# Single substitutions in an antibody Fv designed against SinR

The starting design was an antibody Fv that sat on the HTH-type transcriptional regulator SinR from Eubacteriales mainly through its three light-chain CDR loops, with further contact from CDR-H3. All structures and binding effects described here were computed, not measured.

Target sequence: MGNYTRYYNIIGENIAYYRKKKHLTQEGLALKANISRVHISHIEAKNVHKAPSLDILFRLCDILDIEPYQLFKEREDM

Starting design: VH: QVQLVQSGAELKKPGASVKLSCKASGYTFTDYSISWVKQATGQGLEWIGEIVLRLDATYYNEKFKGRATLTADKSTSTAYMELRSLRSEDSAVYFCARGSTEEDGPIWGTGTTVTVSS VL: DIQMTQSPSSLSASVGDRVTITCKASDHIDGELAWYQQKPGQAPRLLISGADDLETGVPSRFSGSGTGKDYTLTISSLQPEDFATYYCQQELMRPLTFGGGTKVEIK

This is the structural model for those sequences.
């Protein structure tokens, strides 16, 4: 796949992690972000190359109450 | 053999209402959304709205808000669209479609022709 | 609302031609775009989802590409059965708007 797959997988896993800590379903997060649940699913899925816009990523950070760098950080439990 | 079977053609006068049906079979009805799409003769496709059955939520294109009502009967796996205060520009084919998921594309009904004439 | 501008509105082509149809979104749709084929009297048929994911049973001469706001459907070698109207639809956010359509006619 492309050279960016690892980074999209990191972002997706972090979104899923922080979403679950907030006790949100993918549907719940999508509703708060005003986008489709299918798009949230694509962002979180491994090896999916539908690049989310920065505006959407920043909106997700606001909803999840995290800073943008946390989406890019490889956590020890990864 | 997923199917969406739509009700038969309708002939209406201006000012009347119409209620179209869309009966689903071959899948778990409440796991998917149902959307409605208008196509006037010789024209493109226009999204009317959708009903998300798992949430019991409806969403409408602003153009149709106030005149269209989307409902469903989960016991018969049937979705409905009612369009009120019909005008001649409402003459069209109306499709229902099962919404896509990350694994499945949408499934379309065969359409119902509505003719509004004086 | 996200508006979808599709071009051209119509084109004439011969069997074997390479055909390109474009859709431009008024805002980023992040690859959440479907392409449909429609023949008279029929429901739309899904060709491509997610901008570039070919649906099962759709011939490989059809392909999709694009990112951000700009998306393209390509038919690499037009066949007699491909004369139809094509529509794009964005699926990022409601209302799930369609492009105006492109009628592909035999020359």
């Amino acid at each position: 796949m492309g050279n960016y797959t690892r980074y999209y997988n990191i972002i997706g896993e972090n979104i899923a992690y922080y979403r679950k800590k907030k006790h949100l379903t993918q549907e719940g997060l999508a509703l708060k972000a005003n986008i489709s649940r299918v798009h949230i699913s694509h962002i979180e899925a491994k090896n999916v190359h539908k690049a989310p816009s920065l505006d959407i990523l920043f909106r997700l950070c606001d909803i999840l109450d995290i800073e943008p760098y946390q989406l890019f950080k490889e956590r020890e439990d990864m | 053999q997923v199917q969406l079977v739509q009700s038969g053609a309708e002939l209406k006068k201006p000012g009347a209402s119409v209620k179209l049906s869309c009966k689903a079979s071959g899948y778990t009805f409440t796991d998917y959304s149902i959307s409605w799409v208008k196509q006037a003769t010789g024209q493109g496709l226009e999204w009317i709205g959708e009903i998300v059955l798992r949430l019991d939520a409806t969403y409408y294109n602003e153009k149709f808000k106030g005149r269209a009502t989307l409902t469903a009967d989960k016991s018969t796996s049937t979705a409905y669209m009612e369009l009120r205060s019909l005008r001649s520009e409402d003459s069209a084919v109306y499709f229902c479609a099962r919404g896509s998921t990350e694994e499945d594309g949408p499934i379309w009904g065969t359409g119902t022709t509505v003719t509004v004439s004086s | 609302d996200i508006q979808m501008t599709q071009s051209p509105s119509s084109l004439s082509a011969s069997v074997g031609d390479r055909v390109t149809i474009t859709c431009k979104a008024s805002d980023h749709i992040d690859g959440e775009l479907a392409w449909y084929q429609q023949k008279p009297g029929q429901a739309p048929r899904l060709l491509i989802s997610g901008a570039d994911d070919l649906e099962t049973g759709v011939p490989s001469r059809f392909s999709g590409s694009g990112t951000g706001k700009d998306y393209t459907l390509t038919i690499s070698s037009l066949q007699p059965e491909d004369f139809a109207t094509y529509y794009c639809q964005q699926e990022l956010m409601r209302p799930l708007t369609f492009g105006g359509g492109t009628k592909v006619e035999i020359k």

Numbering is sequential along each chain. Binder residues are labelled heavy or light, and all others belong to the target.

Light D30 and light E32 shared the helical residue H39 as a hydrogen-bonding partner. Light L92 lay against I35, H39 and I56, and its backbone, like that of light E91, hydrogen-bonded to S36. CDR-L2 gathered around K50 in a target loop, while heavy E102 formed a salt bridge with R37 and rested against S41.

## 1. Light D52G

Light D52 in CDR-L2, which formed a salt bridge with K50, was replaced by glycine. The candidate underperformed the starting design in silico and was set aside. No reliable bound structure emerged, but losing a negative charge beside the lysine was a plausible cause, as was added loop flexibility.

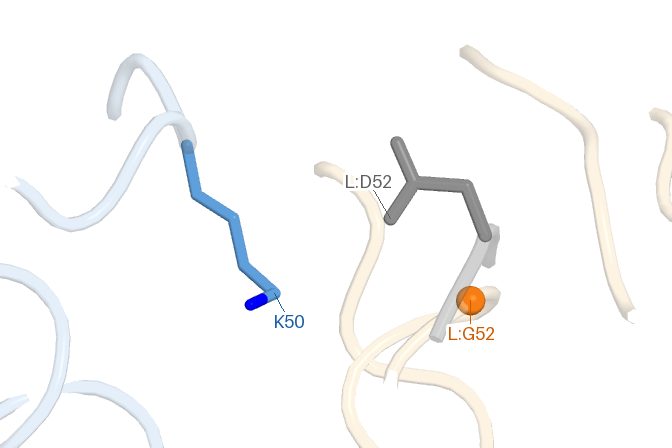
Light D52G is shown with target K50, with the old side chain in gray, the new one in orange and the target in blue. Dashes in these pictures mark polar contacts in a single prediction; the text follows the consensus of the predictions, so the two can differ.

## 2. Light D53Q

The neighbouring light D53, also paired with K50, became glutamine. This was predicted to diminish binding greatly, and the parent was kept. The complex could not be modelled with confidence. Glutamine can form hydrogen bonds but carries no charge, so the result again suggested that attraction to K50 helped anchor the starting design.

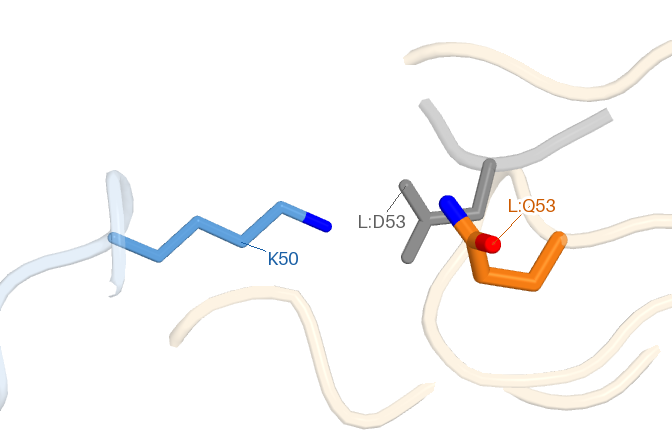
Light D53Q is shown with target K50.

## 3. Light G50E

Light G50 hydrogen-bonded to target K50 through its backbone and was changed to glutamate. The candidate fell far below the parent in silico and was dropped. Its placement on the target was uncertain. One possibility was that another carboxylate near light E32, light D52 and light D53 concentrated too much negative charge.

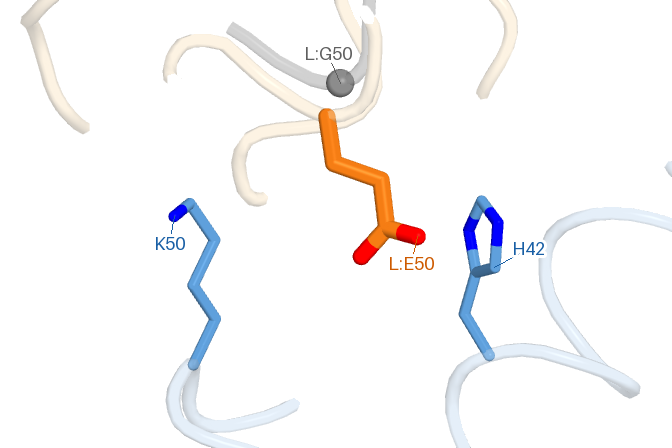
Light G50E is shown with target H42 and K50.

## 4. Light L92F

Phenylalanine replaced light L92 in CDR-L3, which nestled against I35, H39 and I56 and shared a main-chain hydrogen bond with S36. Predicted binding diminished sharply, so leucine stayed. No dependable model of the complex resulted, although a larger, rigid ring may have fitted between the two isoleucines less easily than a branched aliphatic chain.

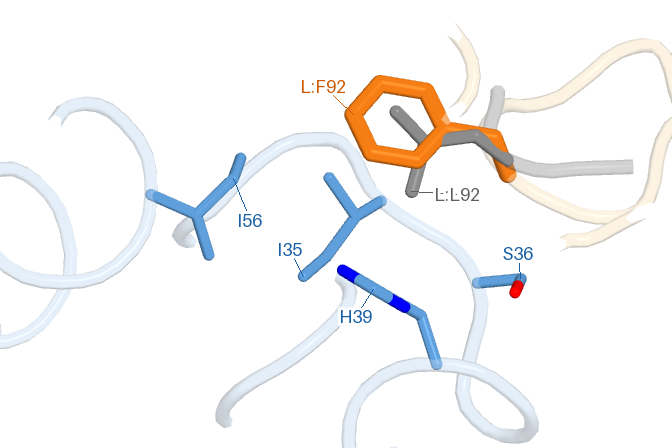
Light L92F is shown with target I35, S36, H39 and I56.

## 5. Heavy T101P

Heavy T101 in CDR-H3, which only grazed R37 and V38, was changed to proline. The candidate underperformed by a wide margin in silico and was discarded. It had no well-defined binding mode, and the threonine's faint contacts did not explain so large a loss. Proline restricts the backbone and may have distorted the loop that presented heavy E102 to R37.

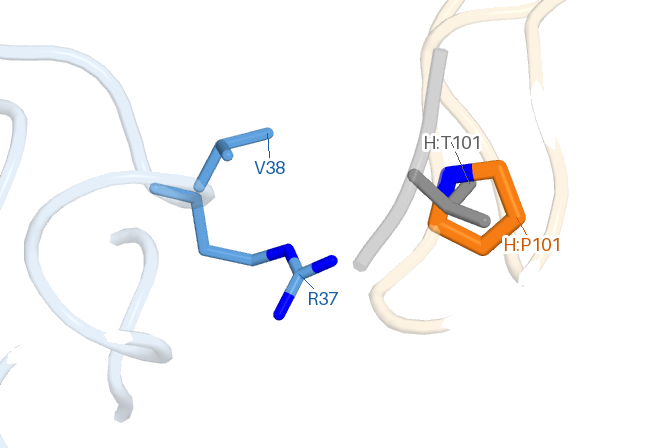
Heavy T101P is shown with target R37 and V38.

## 6. Light G31S

Light G31 in CDR-L1, in marginal contact with K50, became serine. The substitution was predicted to boost binding, and this candidate became the parent. Serine touched K50 just as lightly, so direct contacts did not account for the gain. Replacing a flexible glycine with a small, neutral residue may have steadied the loop between light D30 and light E32.

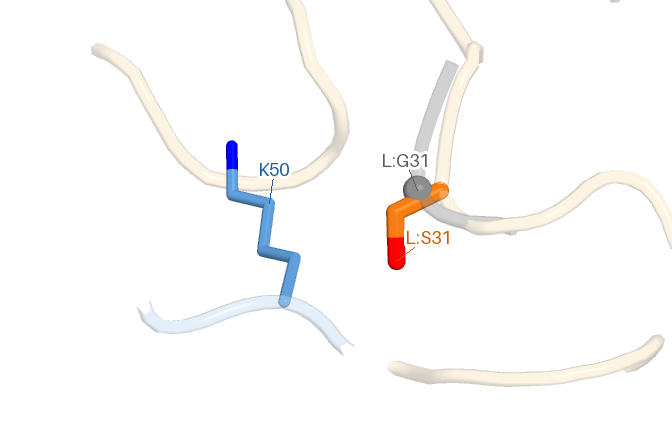
Light G31S is shown with target K50.

## 7. Light E32N

Light E32, which hydrogen-bonded to H39 and H42 and leaned on H39, was replaced by asparagine. The candidate greatly underperformed the parent in silico and was not retained. Its contacts could not be assigned reliably. Being shorter and uncharged, asparagine was probably unable to engage both histidines.

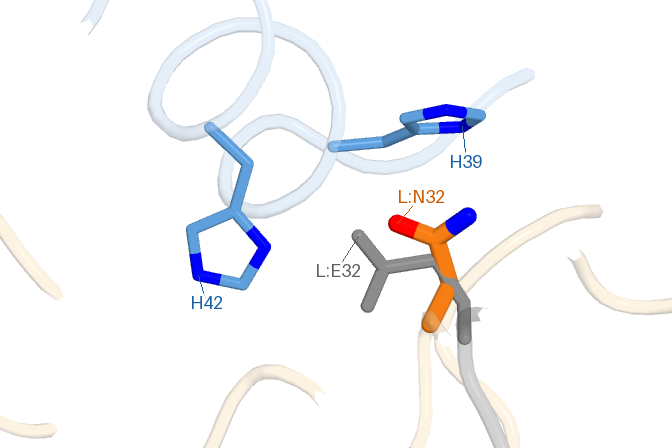
Light E32N is shown with target H39 and H42.

## 8. Light D30N

Light D30 hydrogen-bonded to H39 and to both the side chain and backbone of S53, while lying against these residues and P52. Changing it to asparagine was predicted to diminish binding severely, and aspartate was kept. No trustworthy bound arrangement was found. Asparagine is almost the same size, which pointed to a need for the negative charge or for two hydrogen-bond-accepting oxygens.

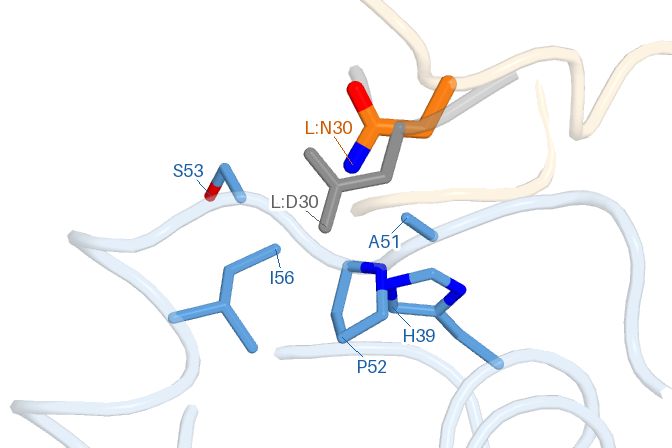
Light D30N is shown with target H39, A51, P52, S53 and I56.

## 9. Light E32H

Histidine took the place of light E32, the partner of H39 and H42. This candidate performed far worse than the parent in silico and was set aside. The model left its position unresolved. An imidazole can form hydrogen bonds, but the mostly neutral ring probably reproduced neither the charge nor the geometry of glutamate.

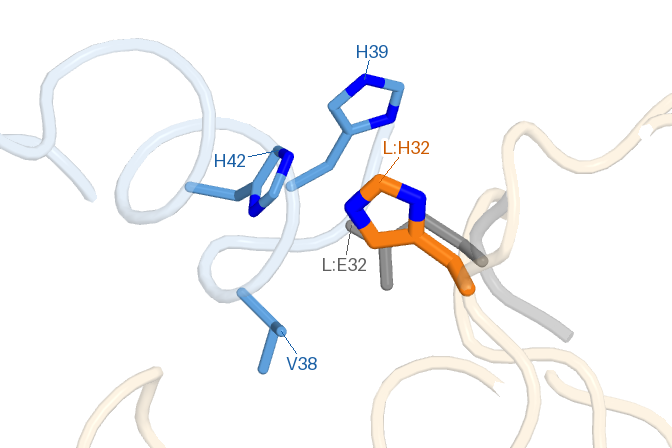
Light E32H is shown with target V38, H39 and H42.

## 10. Light M93E

Light M93 in CDR-L3 rested on I35 and was changed to glutamate. Predicted binding diminished, and methionine was retained. The glutamate formed a salt bridge with R59 but gave up the contact with I35. The new ion pair apparently did not repay the lost hydrophobic packing, perhaps because charged groups must shed water in order to pair.

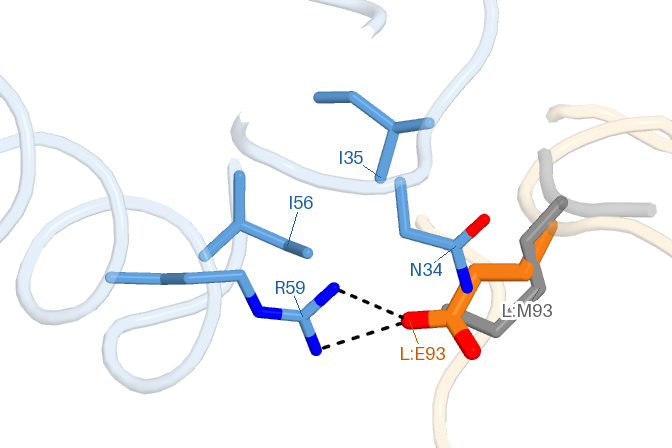
Light M93E is shown with target N34, I35, I56 and R59.

## 11. Light D30H

Light D30, which linked H39 and S53 through hydrogen bonds, became histidine. The candidate underperformed heavily in silico and was dropped. Its bound structure remained uncertain. Together with the asparagine result, this suggested that the site needed a compact carboxylate and that polarity alone was insufficient.

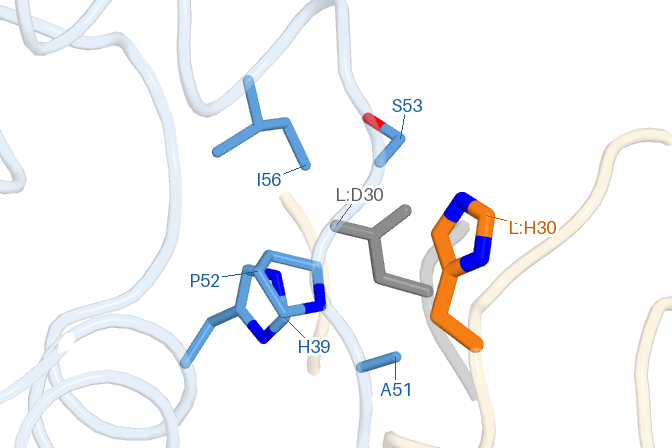
Light D30H is shown with target H39, A51, P52, S53 and I56.

## 12. Light S31E

Light S31, which only brushed K50, was replaced by glutamate. The change was predicted to diminish binding, so serine remained. Glutamate made fuller contact with K50, but the salt bridge between light D53 and that lysine disappeared. The longer, acidic side chain may have disturbed an existing pairing that serine left intact.

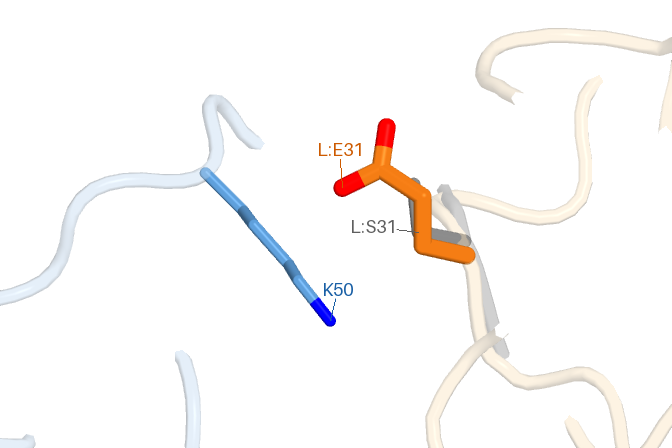
Light S31E is shown with target K50.

## 13. Light G50R

Light G50, whose backbone hydrogen-bonded to target K50, was changed to arginine. The candidate outperformed the parent in silico, and the substitution was carried forward alongside light G31S.

Arginine lay against H42 and hydrogen-bonded to it, while light S31 settled against K50. The former backbone bond was gone, and the new positive charge sat close to K50, but the added contacts evidently outweighed these costs. Since glutamate had fared poorly here, the position appeared to have room for a long side chain while being sensitive to its chemistry. Nearby light-chain acids may have buffered the arginine's charge.

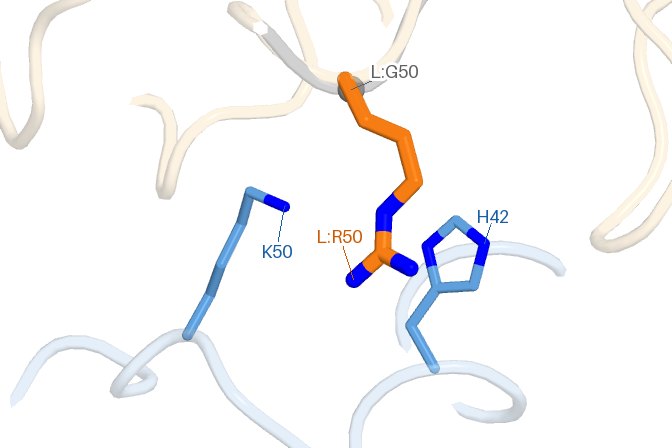
Light G50R is shown with target H42 and K50.

## 14. Heavy Y59M

Heavy Y59 in CDR-H2, which lay against target L31 in the parent, became methionine. The candidate underperformed in silico and was not kept. Methionine still touched L31, and new contacts joined heavy V52 to E27 and heavy L55 to L31, but light L92 lost contact with I56. The Fv may have shifted toward its heavy-chain side at the expense of more valuable light-chain packing.

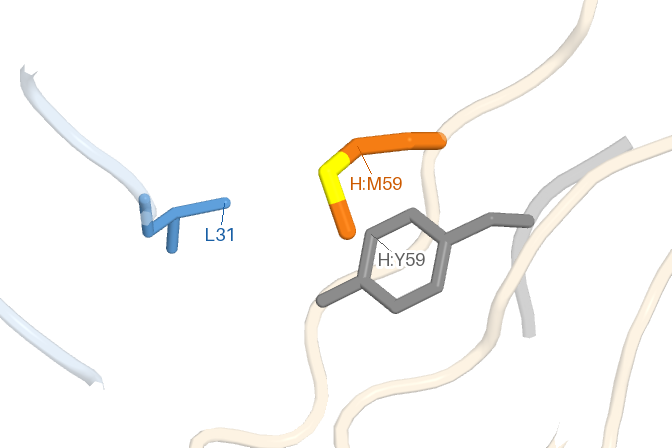
Heavy Y59M is shown with target L31.

## 15. Light L96Y

Light L96 in CDR-L3 had no consistent contact with the target and was replaced by tyrosine. This was predicted to boost binding, and the candidate became the parent. The tyrosine reached S36, a residue already held by the backbones of light E91 and light L92. Its larger side chain probably filled space that leucine had left open.

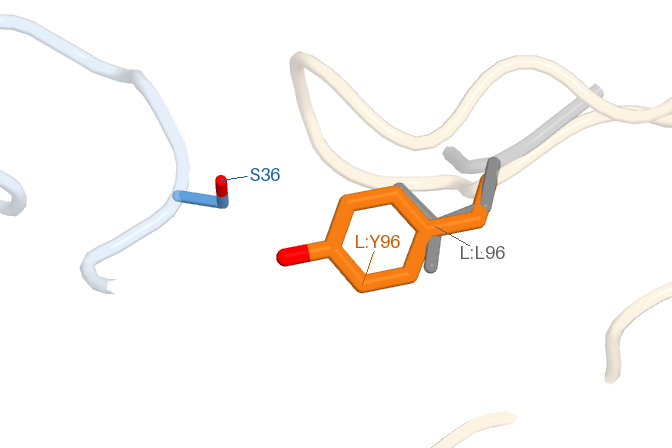
Light L96Y is shown with target S36.

## 16. Light L92F

Phenylalanine again replaced light L92, now in a parent carrying light G31S, G50R and L96Y. The leucine still contacted I35, H39 and I56 and bonded to the S36 backbone. Predicted binding diminished, and leucine was again retained.

This time the ring could be placed, and it preserved the local contacts. However, heavy E102 lost its salt bridge with R37 and its hydrogen bond to S41. Accommodating the extra bulk may have tilted the target away from CDR-H3, consistent with the poor fit inferred earlier.

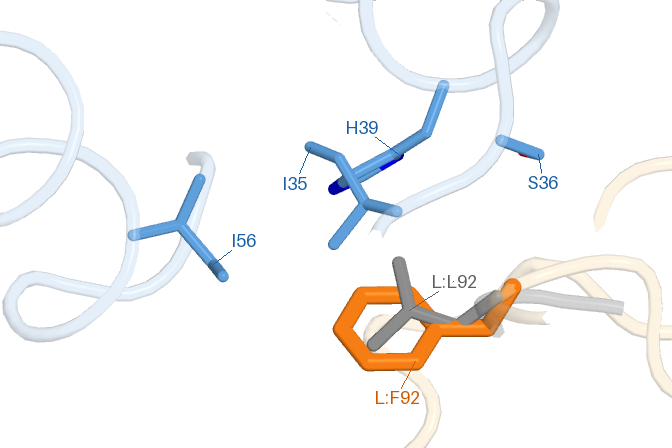
Light L92F is shown with target I35, S36, H39 and I56.

## 17. Light E32D

Light E32, which bridged H39 and H42, was shortened to aspartate. The candidate underperformed in silico, leaving the parent in place. Aspartate kept its hydrogen bond and packing with H39 but no longer bonded to H42. Alongside the larger losses with asparagine and histidine in an earlier parent, this suggested that both charge and reach mattered.

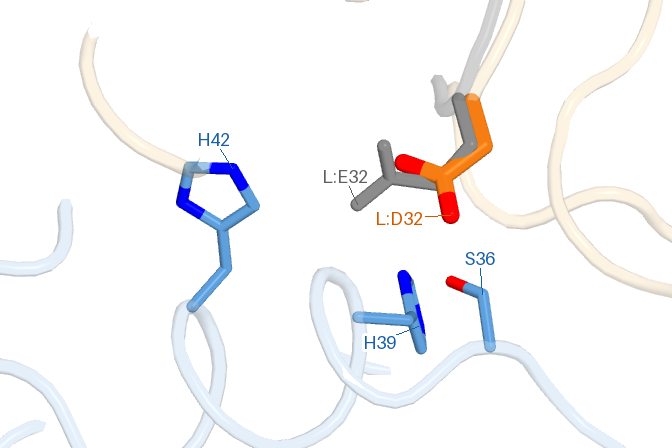
Light E32D is shown with target S36, H39 and H42.

## The final design and the preferences of the target

The best design carried light G31S, G50R and L96Y. It far outperformed the starting design in silico, and its interface was modelled with confidence.

Final design: VH: QVQLVQSGAELKKPGASVKLSCKASGYTFTDYSISWVKQATGQGLEWIGEIVLRLDATYYNEKFKGRATLTADKSTSTAYMELRSLRSEDSAVYFCARGSTEEDGPIWGTGTTVTVSS VL: DIQMTQSPSSLSASVGDRVTITCKASDHIDSELAWYQQKPGQAPRLLISRADDLETGVPSRFSGSGTGKDYTLTISSLQPEDFATYYCQQELMRPYTFGGGTKVEIK

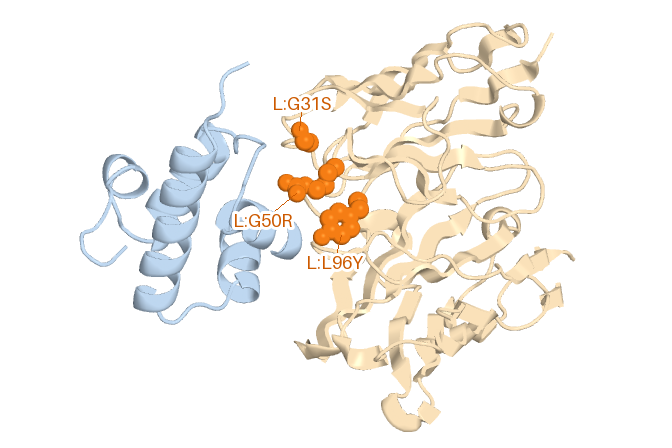
The whole final complex is shown with the target in pale blue, the binder in pale orange and the side chains that differ from the start as orange spheres.

The predictions favored an interface built around the target's two histidines, with carboxylates of the appropriate length. Aspartate at light 30 linked H39 to S53, and glutamate at light 32 spanned H39 and H42. Arginine at light 50 added a further hold on H42. Around K50, the preference was for a small, neutral serine at light 31 and aspartates at light 52 and 53, although only light D52 retained its salt bridge in the final model.

On the hydrophobic patch formed by I35 and I56, the predictions favored leucine at light 92, with tyrosine at light 96 covering the adjacent S36. Methionine was preferred to glutamate at light 93, though it was not among the final contacts. The heavy chain supported this arrangement through heavy E102 on R37 and S41, heavy Y59 on L31 and heavy L55 on E27.

The predictions disfavored removing the charges of the light-chain acids tested, shortening light 32, adding glutamate at light 31 or 50, enlarging light 92 to phenylalanine and placing proline at heavy 101. New contacts alone did not ensure better predicted binding: light M93E, light S31E and heavy Y59M each gained some, gave up an existing one and underperformed in silico.